Researcher: The target is a DUF2384 domain-containing protein from Acetobacteraceae, possibly one domain of a longer chain. The binder is a nanobody covering a patch built from several helices and the loops beside them, including the stretch near the target's start.
Target sequence: MGHIQTTPPDIIRQGLPVTAANAAVEAGQISLAELDRLAIPRKTLAHRNTLGRLTAEQSDRLDRLLRMIGLAETTFGDARQAAIWLRRPTAALDGEAPLELLDTDVGCRMVENLLGRIAHGIAA
Starting nanobody: EVQLVESGGGLVQPGGSLRLSCAASGRTSSIGLMAWFRQAPGQEREFVAGIKLSVGKTLYADSVRGRFTNSRDNSKNTLYLQMNSLRAEDTAVYYCAADDYNYGYYLFIPEAFDYWGQGTLVTVSS

A model of the two together, with the target as the first chain:
Amino acid sequence: MGHIQTTPPDIIRQGLPVTAANAAVEAGQISLAELDRLAIPRKTLAHRNTLGRLTAEQSDRLDRLLRMIGLAETTFGDARQAAIWLRRPTAALDGEAPLELLDTDVGCRMVENLLGRIAHGIAA
Amino acid sequence: EVQLVESGGGLVQPGGSLRLSCAASGRTSSIGLMAWFRQAPGQEREFVAGIKLSVGKTLYADSVRGRFTNSRDNSKNTLYLQMNSLRAEDTAVYYCAADDYNYGYYLFIPEAFDYWGQGTLVTVSS
Repeated sequence: MGHIQTTPPDIIRQGLPVTAANAAVEAGQISLAELDRLAIPRKTLAHRNTLGRLTAEQSDRLDRLLRMIGLAETTFGDARQAAIWLRRPTAALDGEAPLELLDTDVGCRMVENLLGRIAHGIAA
Repeated sequence: EVQLVESGGGLVQPGGSLRLSCAASGRTSSIGLMAWFRQAPGQEREFVAGIKLSVGKTLYADSVRGRFTNSRDNSKNTLYLQMNSLRAEDTAVYYCAADDYNYGYYLFIPEAFDYWGQGTLVTVSS
């Protein structure tokens, strides 16, 4: 069922390609505005070409954010439903939208736990 | 296990066209991403074009955007790369690669792909 493999630490330390960020935006996983707020400043993306690499710090934030979005997608089995859920204020998260919690490790763990409960109920 | 077989490489003049094929076999239902990479002599493998199979969204390297087109024949489990307006710098061995989409996002680097074809040589020379 919906699972996500962790990106190897050495890839993060060397820097994710800028295409990982651009691809997520082009695919509709996240908007430029959301990405700017949660992981990678828009100026940083504007100053790099598709052959460039992000810093390790930027890559760590981007990897965490995108991995969580991908986990939601696999949990629902539908990218559109995942996108809606990620942006919907949720009582289980004290009224926060799940996407807005993905800028911290603690927030990501809260969202991951909630997705795990959803996946268990779906599989059951 | 997934097996990938590329074909369609050859010698072509600058400005010419070639169509590469990548036939996938085995347990192909688990594949979520497919991509073309290329490797010129003395260079590292570089991303050319990739596709998320569930939605058919294709992403291209800037160096080939507008000249190369991915397409897919679901009935044959085959990915095609139509290469137009070929240039000398397009000379390389072209590889087909596949991945289960295990990372949850688009990571088009060689280290992220589990399955690889043997490659097909494209030479663009006058």
What does that surface look like from the binder's side?

Modeller: Mostly apolar, with a few charges. Target residues I11, L16, P17, A20 and A23 offer greasy contact, E26, D63 and E73 bring negative charge, and the loop from G2 to P8 exposes backbone. The binder, numbered sequentially, meets it mainly with CDR3: N102 and Y103 along the loop, Y105 by D63, Y106 on A23 and A27, L107 and I109 near P17. From CDR2, K52 pairs with E73, while K57 and L59 sit at E26. All of this, structures and effects alike, is computed by a structure prediction model, not measured, and real binding may differ.

Researcher: The starting design is the baseline. What does Y103M/I109D do to the strength of the complex?

Modeller: It weakens it, with a large predicted loss, so the baseline stays. Y103 lies against the target's Q5, T6, T7 and P8, and I109 against I11 and P17. With both mutations the model no longer places the binder confidently, so the new contacts can't be read. D109 would put a charge beside apolar residues, a likely problem, but the pair doesn't show which mutation matters more.

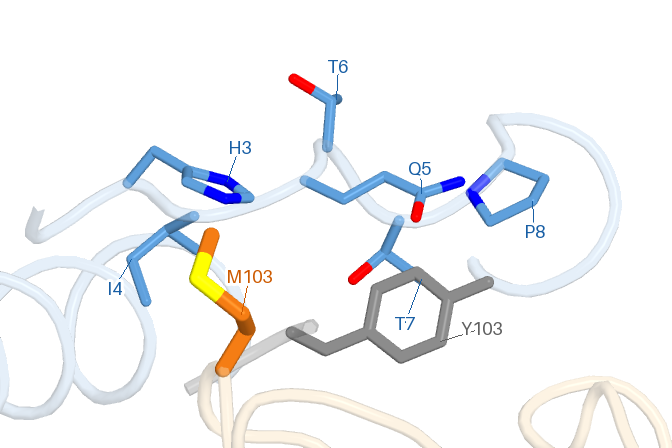
Y103M, with the old side chain gray, the new one orange and target residues blue, including Q5, T6, T7 and P8; the variant is laid onto the earlier design's pose. In every panel, a dashed line is a polar contact in that particular model; the text goes by what most predictions agree on, which may be fewer bonds.

Researcher: Say whether Y103Q alone raises binding.

Modeller: It doesn't; the model predicts a much weaker complex, and the baseline stands. The tyrosine's contacts with Q5, T6, T7 and P8 have no reliable replacement, because the binding pose becomes uncertain. Glutamine is polar but has no aromatic ring, and the loss of that ring is the probable reason.

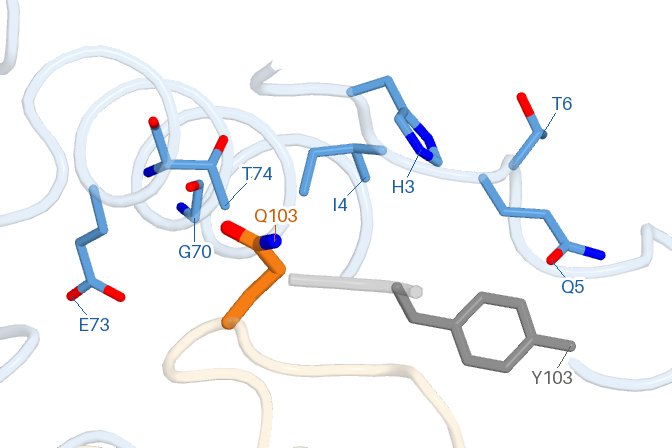
Y103Q beside target residues H3, Q5 and T6, with the variant laid onto the earlier design's pose.

Researcher: For my report, in short: what is the expected effect of Y106S on binding?

Modeller: Expected to diminish it greatly, so the baseline is unchanged. Y106 covers the target's A23 and A27. Serine is small and polar, and probably leaves those two alanines largely uncovered. The model gives no dependable position for S106.

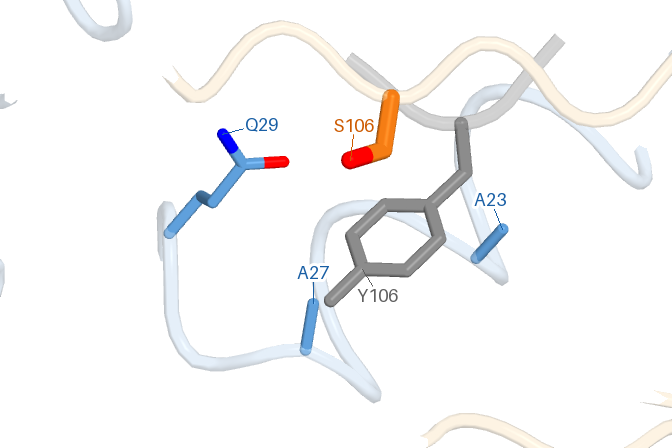
Y106S near target residues A23, A27 and Q29.

Researcher: What does L107Y do to the strength of the complex?

Modeller: Weakens it severely, by prediction; the baseline remains. L107 touches P17. Y107 reaches L16, A20, D63 and L66 instead, and even hydrogen-bonds to D63. But the whole pose shifts, and N102 loses its packing on Q5, as does Y103 on T6 and T7. The larger ring probably doesn't fit where leucine did, so new contacts come at the neighbours' expense.

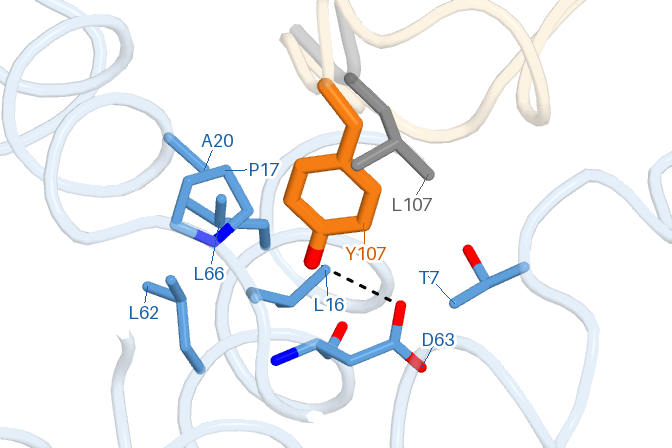
L107Y near target residues L16, P17, A20, D63 and L66.

Researcher: Say whether Y101H raises binding.

Modeller: It does, by prediction, and Y101H joins the baseline. The contacts don't explain why. Y101 only grazes the target's Q29 and E73, and H101 only grazes Q5. Meanwhile N102 and Y103 lose packing on Q5, and I109 loses I11.

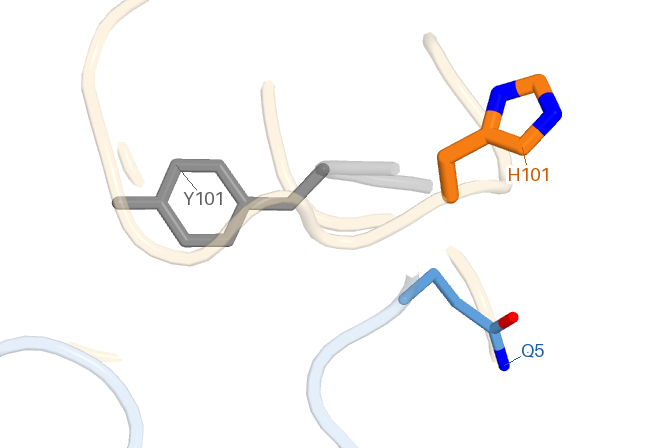
Y101H near target residue Q5, with the old binder laid onto the new pose.

Researcher: On that new baseline, what is the expected effect of G104S?

Modeller: Expected to diminish binding, clearly though not drastically, so it isn't kept. G104 makes a backbone hydrogen bond to the target's Q29. S104 loses it and rests on R67 instead. K52 also loses its salt bridge with E73, although K57 gains a hydrogen bond to the backbone of E26. Any side chain here needs room that glycine leaves free, which may be what disturbs the loop.

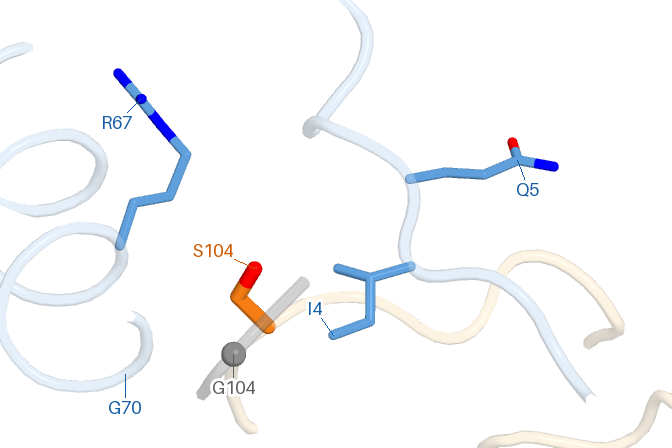
G104S near target residues Q5, R67 and G70.

Researcher: What does N102S/Y105D do to the strength of the complex?

Modeller: It weakens it heavily in the model, and the baseline holds. N102 hydrogen-bonds to the backbone of H3 and pairs backbone to backbone with Q5. Y105 hydrogen-bonds to T7 and D63 and lies against D63, L66 and R67. Neither replacement has a trustworthy position. D105 would bring negative charge towards the target's own D63, a plausible source of repulsion, but the two mutations can't be separated.

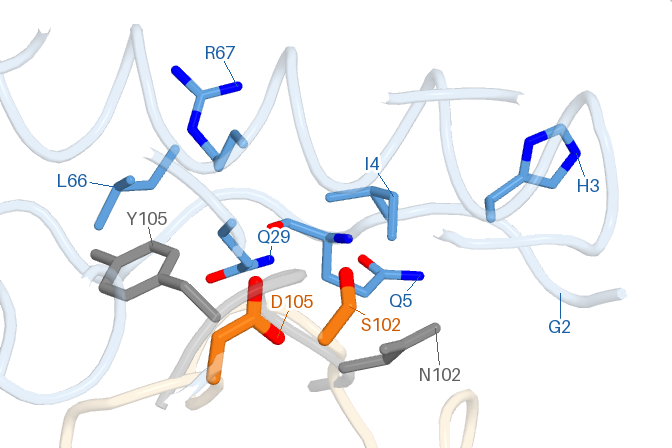
Y105D and N102S near target residues H3, Q5, L66 and R67, with the variant laid onto the earlier design's pose.

Researcher: Say whether V55I/Y105W raises binding.

Modeller: It doesn't; it lowers it by a wide predicted margin, and the baseline stays. W105 gives up the hydrogen bonds to T7 and D63 and the packing on D63, L66 and R67, and is left with a faint touch on Q29. Residue 55 has only marginal contact either way, with E73 before and A79 after. K52 loses its salt bridge with E73 too. Tryptophan is bulkier than tyrosine and may not fit the same space, though the mutations were tested only together.

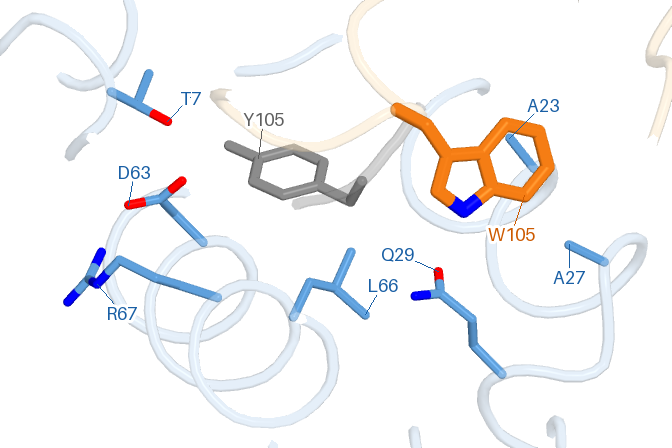
Y105W near target residues T7, Q29, D63, L66 and R67.

Researcher: In short, what is the expected effect of S54L/N102L?

Modeller: Expected to diminish binding greatly; the baseline is retained. S54 has no lasting contact with the target, whereas N102 holds the backbone of H3 and pairs with Q5. Leucine's side chain can't hydrogen-bond, so residue 102 is the likelier culprit, but the pair doesn't prove it. The model finds no settled pose for either leucine.

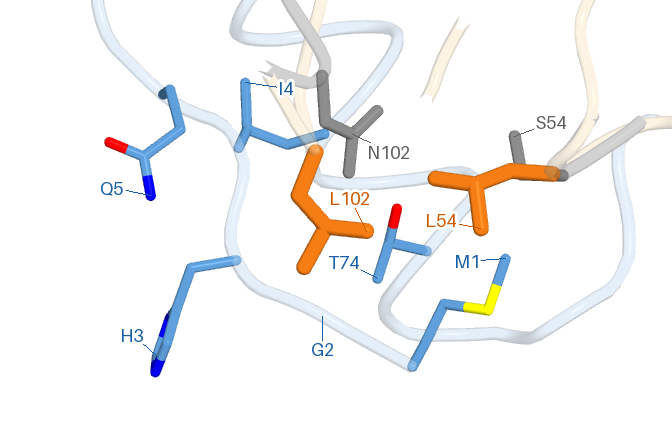
N102L and S54L near target residues G2, H3, I4 and Q5, with the variant laid onto the earlier design's pose.

Researcher: What does L107S do to the strength of the complex?

Modeller: Weakens it, again with a large predicted drop, so L107 stays. In this baseline L107 sits on the target's L16 and P17. Serine is smaller and polar, a poor match for that apolar spot, which probably accounts for the loss. Its own placement is too uncertain to interpret.

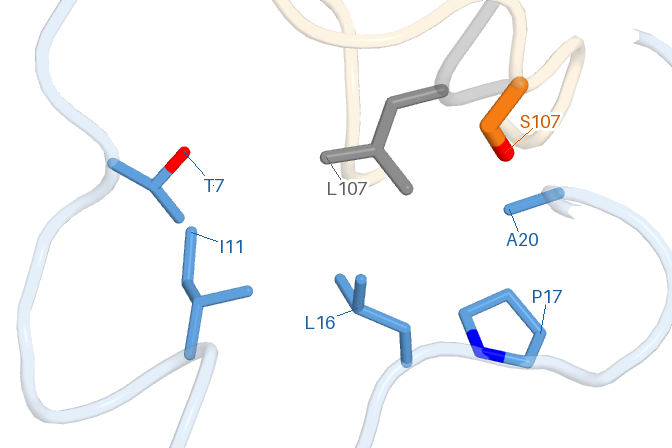
L107S near target residues I11, L16, P17 and A20.

Researcher: Say whether L59I/D99T raises binding.

Modeller: It does, by prediction, and both mutations enter the baseline. I59 keeps the contacts L59 had, with A23 and E26, and residue 99 has no steady target contact before or after. Elsewhere, H101 now packs on Q5 and N102 adds a backbone hydrogen bond to Q5, while Y103 loses P8, Y105 loses R67 and L107 loses L16. That mixed picture doesn't explain the gain or say which mutation earns it.

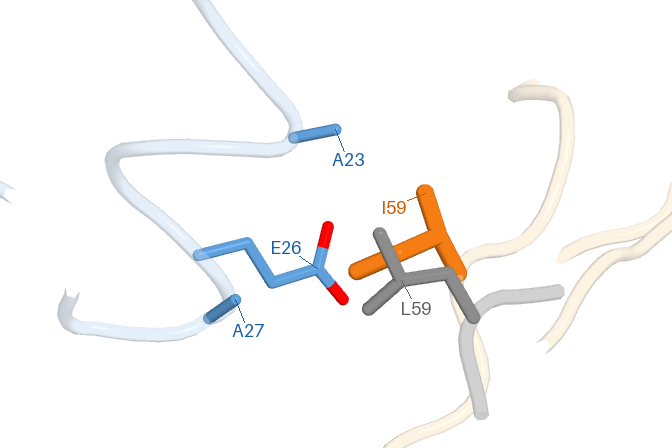
L59I near target residues A23, E26 and A27.

Researcher: On the updated baseline, what is the expected effect of N102E/L107T?

Modeller: Expected to diminish binding greatly, so neither is kept. N102 is tied to Q5 through backbone hydrogen bonds, and L107 lightly touches T7, L16 and P17. Both new residues lack a reliable pose. Threonine is smaller and more polar than leucine, which probably suits the apolar spot less well, but the share due to E102 is unknown.

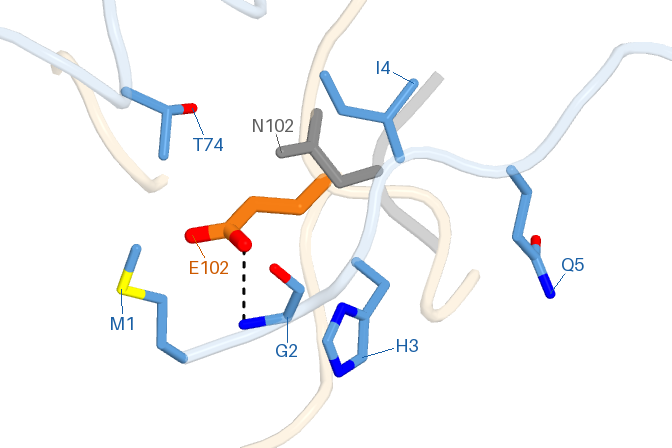
N102E near target residues G2, H3, I4 and Q5.

Researcher: What does I31T do to the strength of the complex?

Modeller: Strengthens it, according to the prediction, and I31T is carried forward. Residue 31, in CDR1, has no steady target contact as isoleucine or as threonine, so any effect is indirect. H101 gains a hydrogen bond to the backbone of T6, N102 packs on I4 and Y105 regains R67, while Y103 loses T6 and D62 loses T50. Why a change at 31 would cause this isn't clear.

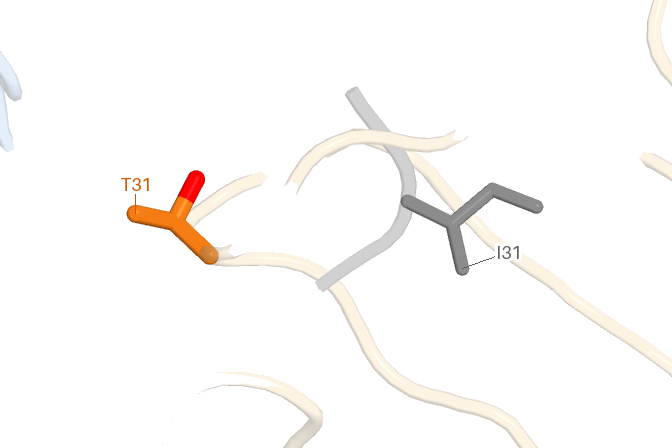
I31T, with the old binder laid onto the new pose and no target residue close enough to be drawn.

Researcher: Say whether L107F raises binding.

Modeller: It doesn't; predicted binding falls sharply, and the baseline stays. L107 now touches I11, L16 and P17. F107 keeps I11 and L16 and adds T7, but loses P17. Around it, H101 loses its hydrogen bond to T6, and N102 drops I4 and a backbone hydrogen bond to Q5, gaining one to T74. Phenylalanine is apolar like leucine, so its larger size is the likelier problem.

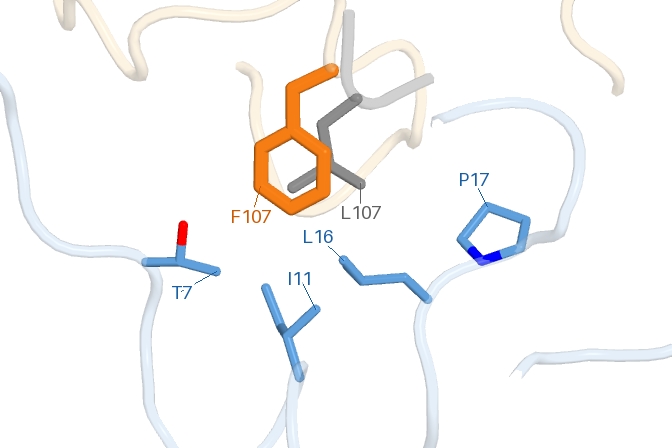
L107F near target residues T7, I11, L16 and P17.

Researcher: In short, what is the expected effect of K57Q/N102L?

Modeller: Expected to diminish binding greatly; the baseline is kept. K57 lies on E26 and A27, and Q57 instead hydrogen-bonds to the backbone of A27. L102 packs on G2, H3 and I4, but its backbone pairs with H3 rather than Q5, and the pose shifts. H101 also loses T6. Glutamine lacks lysine's positive charge beside E26, and leucine lacks asparagine's polar group; either could contribute.

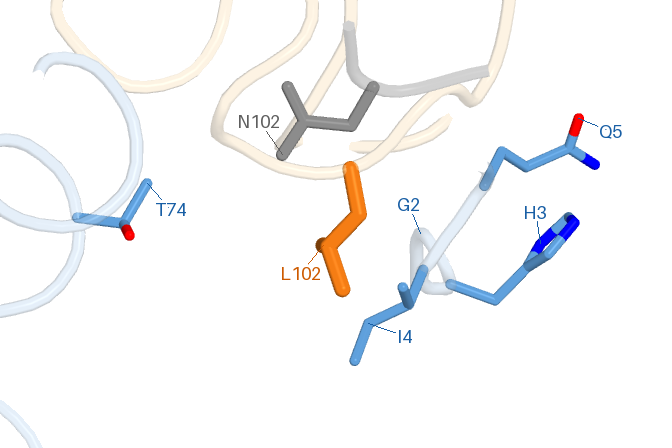
N102L near target residues G2, H3, I4 and Q5.

Researcher: Which design is best overall, then?

Modeller: The current baseline: the start plus Y101H, L59I/D99T and I31T. It is predicted to bind far better than the starting design, with a confident interface.
Final nanobody: EVQLVESGGGLVQPGGSLRLSCAASGRTSSTGLMAWFRQAPGQEREFVAGIKLSVGKTIYADSVRGRFTNSRDNSKNTLYLQMNSLRAEDTAVYYCAATDHNYGYYLFIPEAFDYWGQGTLVTVSS

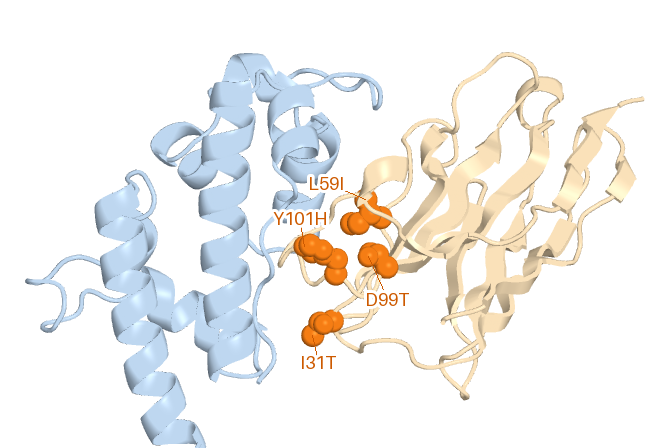
The whole final complex, target pale blue and binder pale orange, with the side chains that differ from the start as orange spheres.

Researcher: What does this target want from a binder?

Modeller: The predictions favor a CDR3 that fits closely. Position 107 is the clearest case: leucine suits the apolar spot at I11, L16 and P17, while tyrosine, phenylalanine and serine each cost a lot alone, and threonine did so in a pair. So avoid both bulk and small polar groups there. Keep aromatic residues at 103, along the target's loop, and at 106, over A23 and A27. Tyrosine also looks right at 105, where it reaches D63, L66 and R67, though aspartate and tryptophan were tried only in pairs. Glycine is favored at 104.

At 102, asparagine holds H3 and Q5, and serine, leucine and glutamate all appeared in losing pairs, so keeping it is sensible but not proven. The same caution covers I109, which sits on I11 and P17 and was changed only once, to aspartate alongside Y103M. Near E26, positive charge makes sense: K57 lies there, and R65 forms a salt bridge in the final model. Histidine at 101 is favored, and in the final model it contacts Q5 and T6. Finally, the gains from I31T and L59I/D99T show that residues with little or no change in direct contact can still matter to the prediction, for reasons the contacts don't reveal.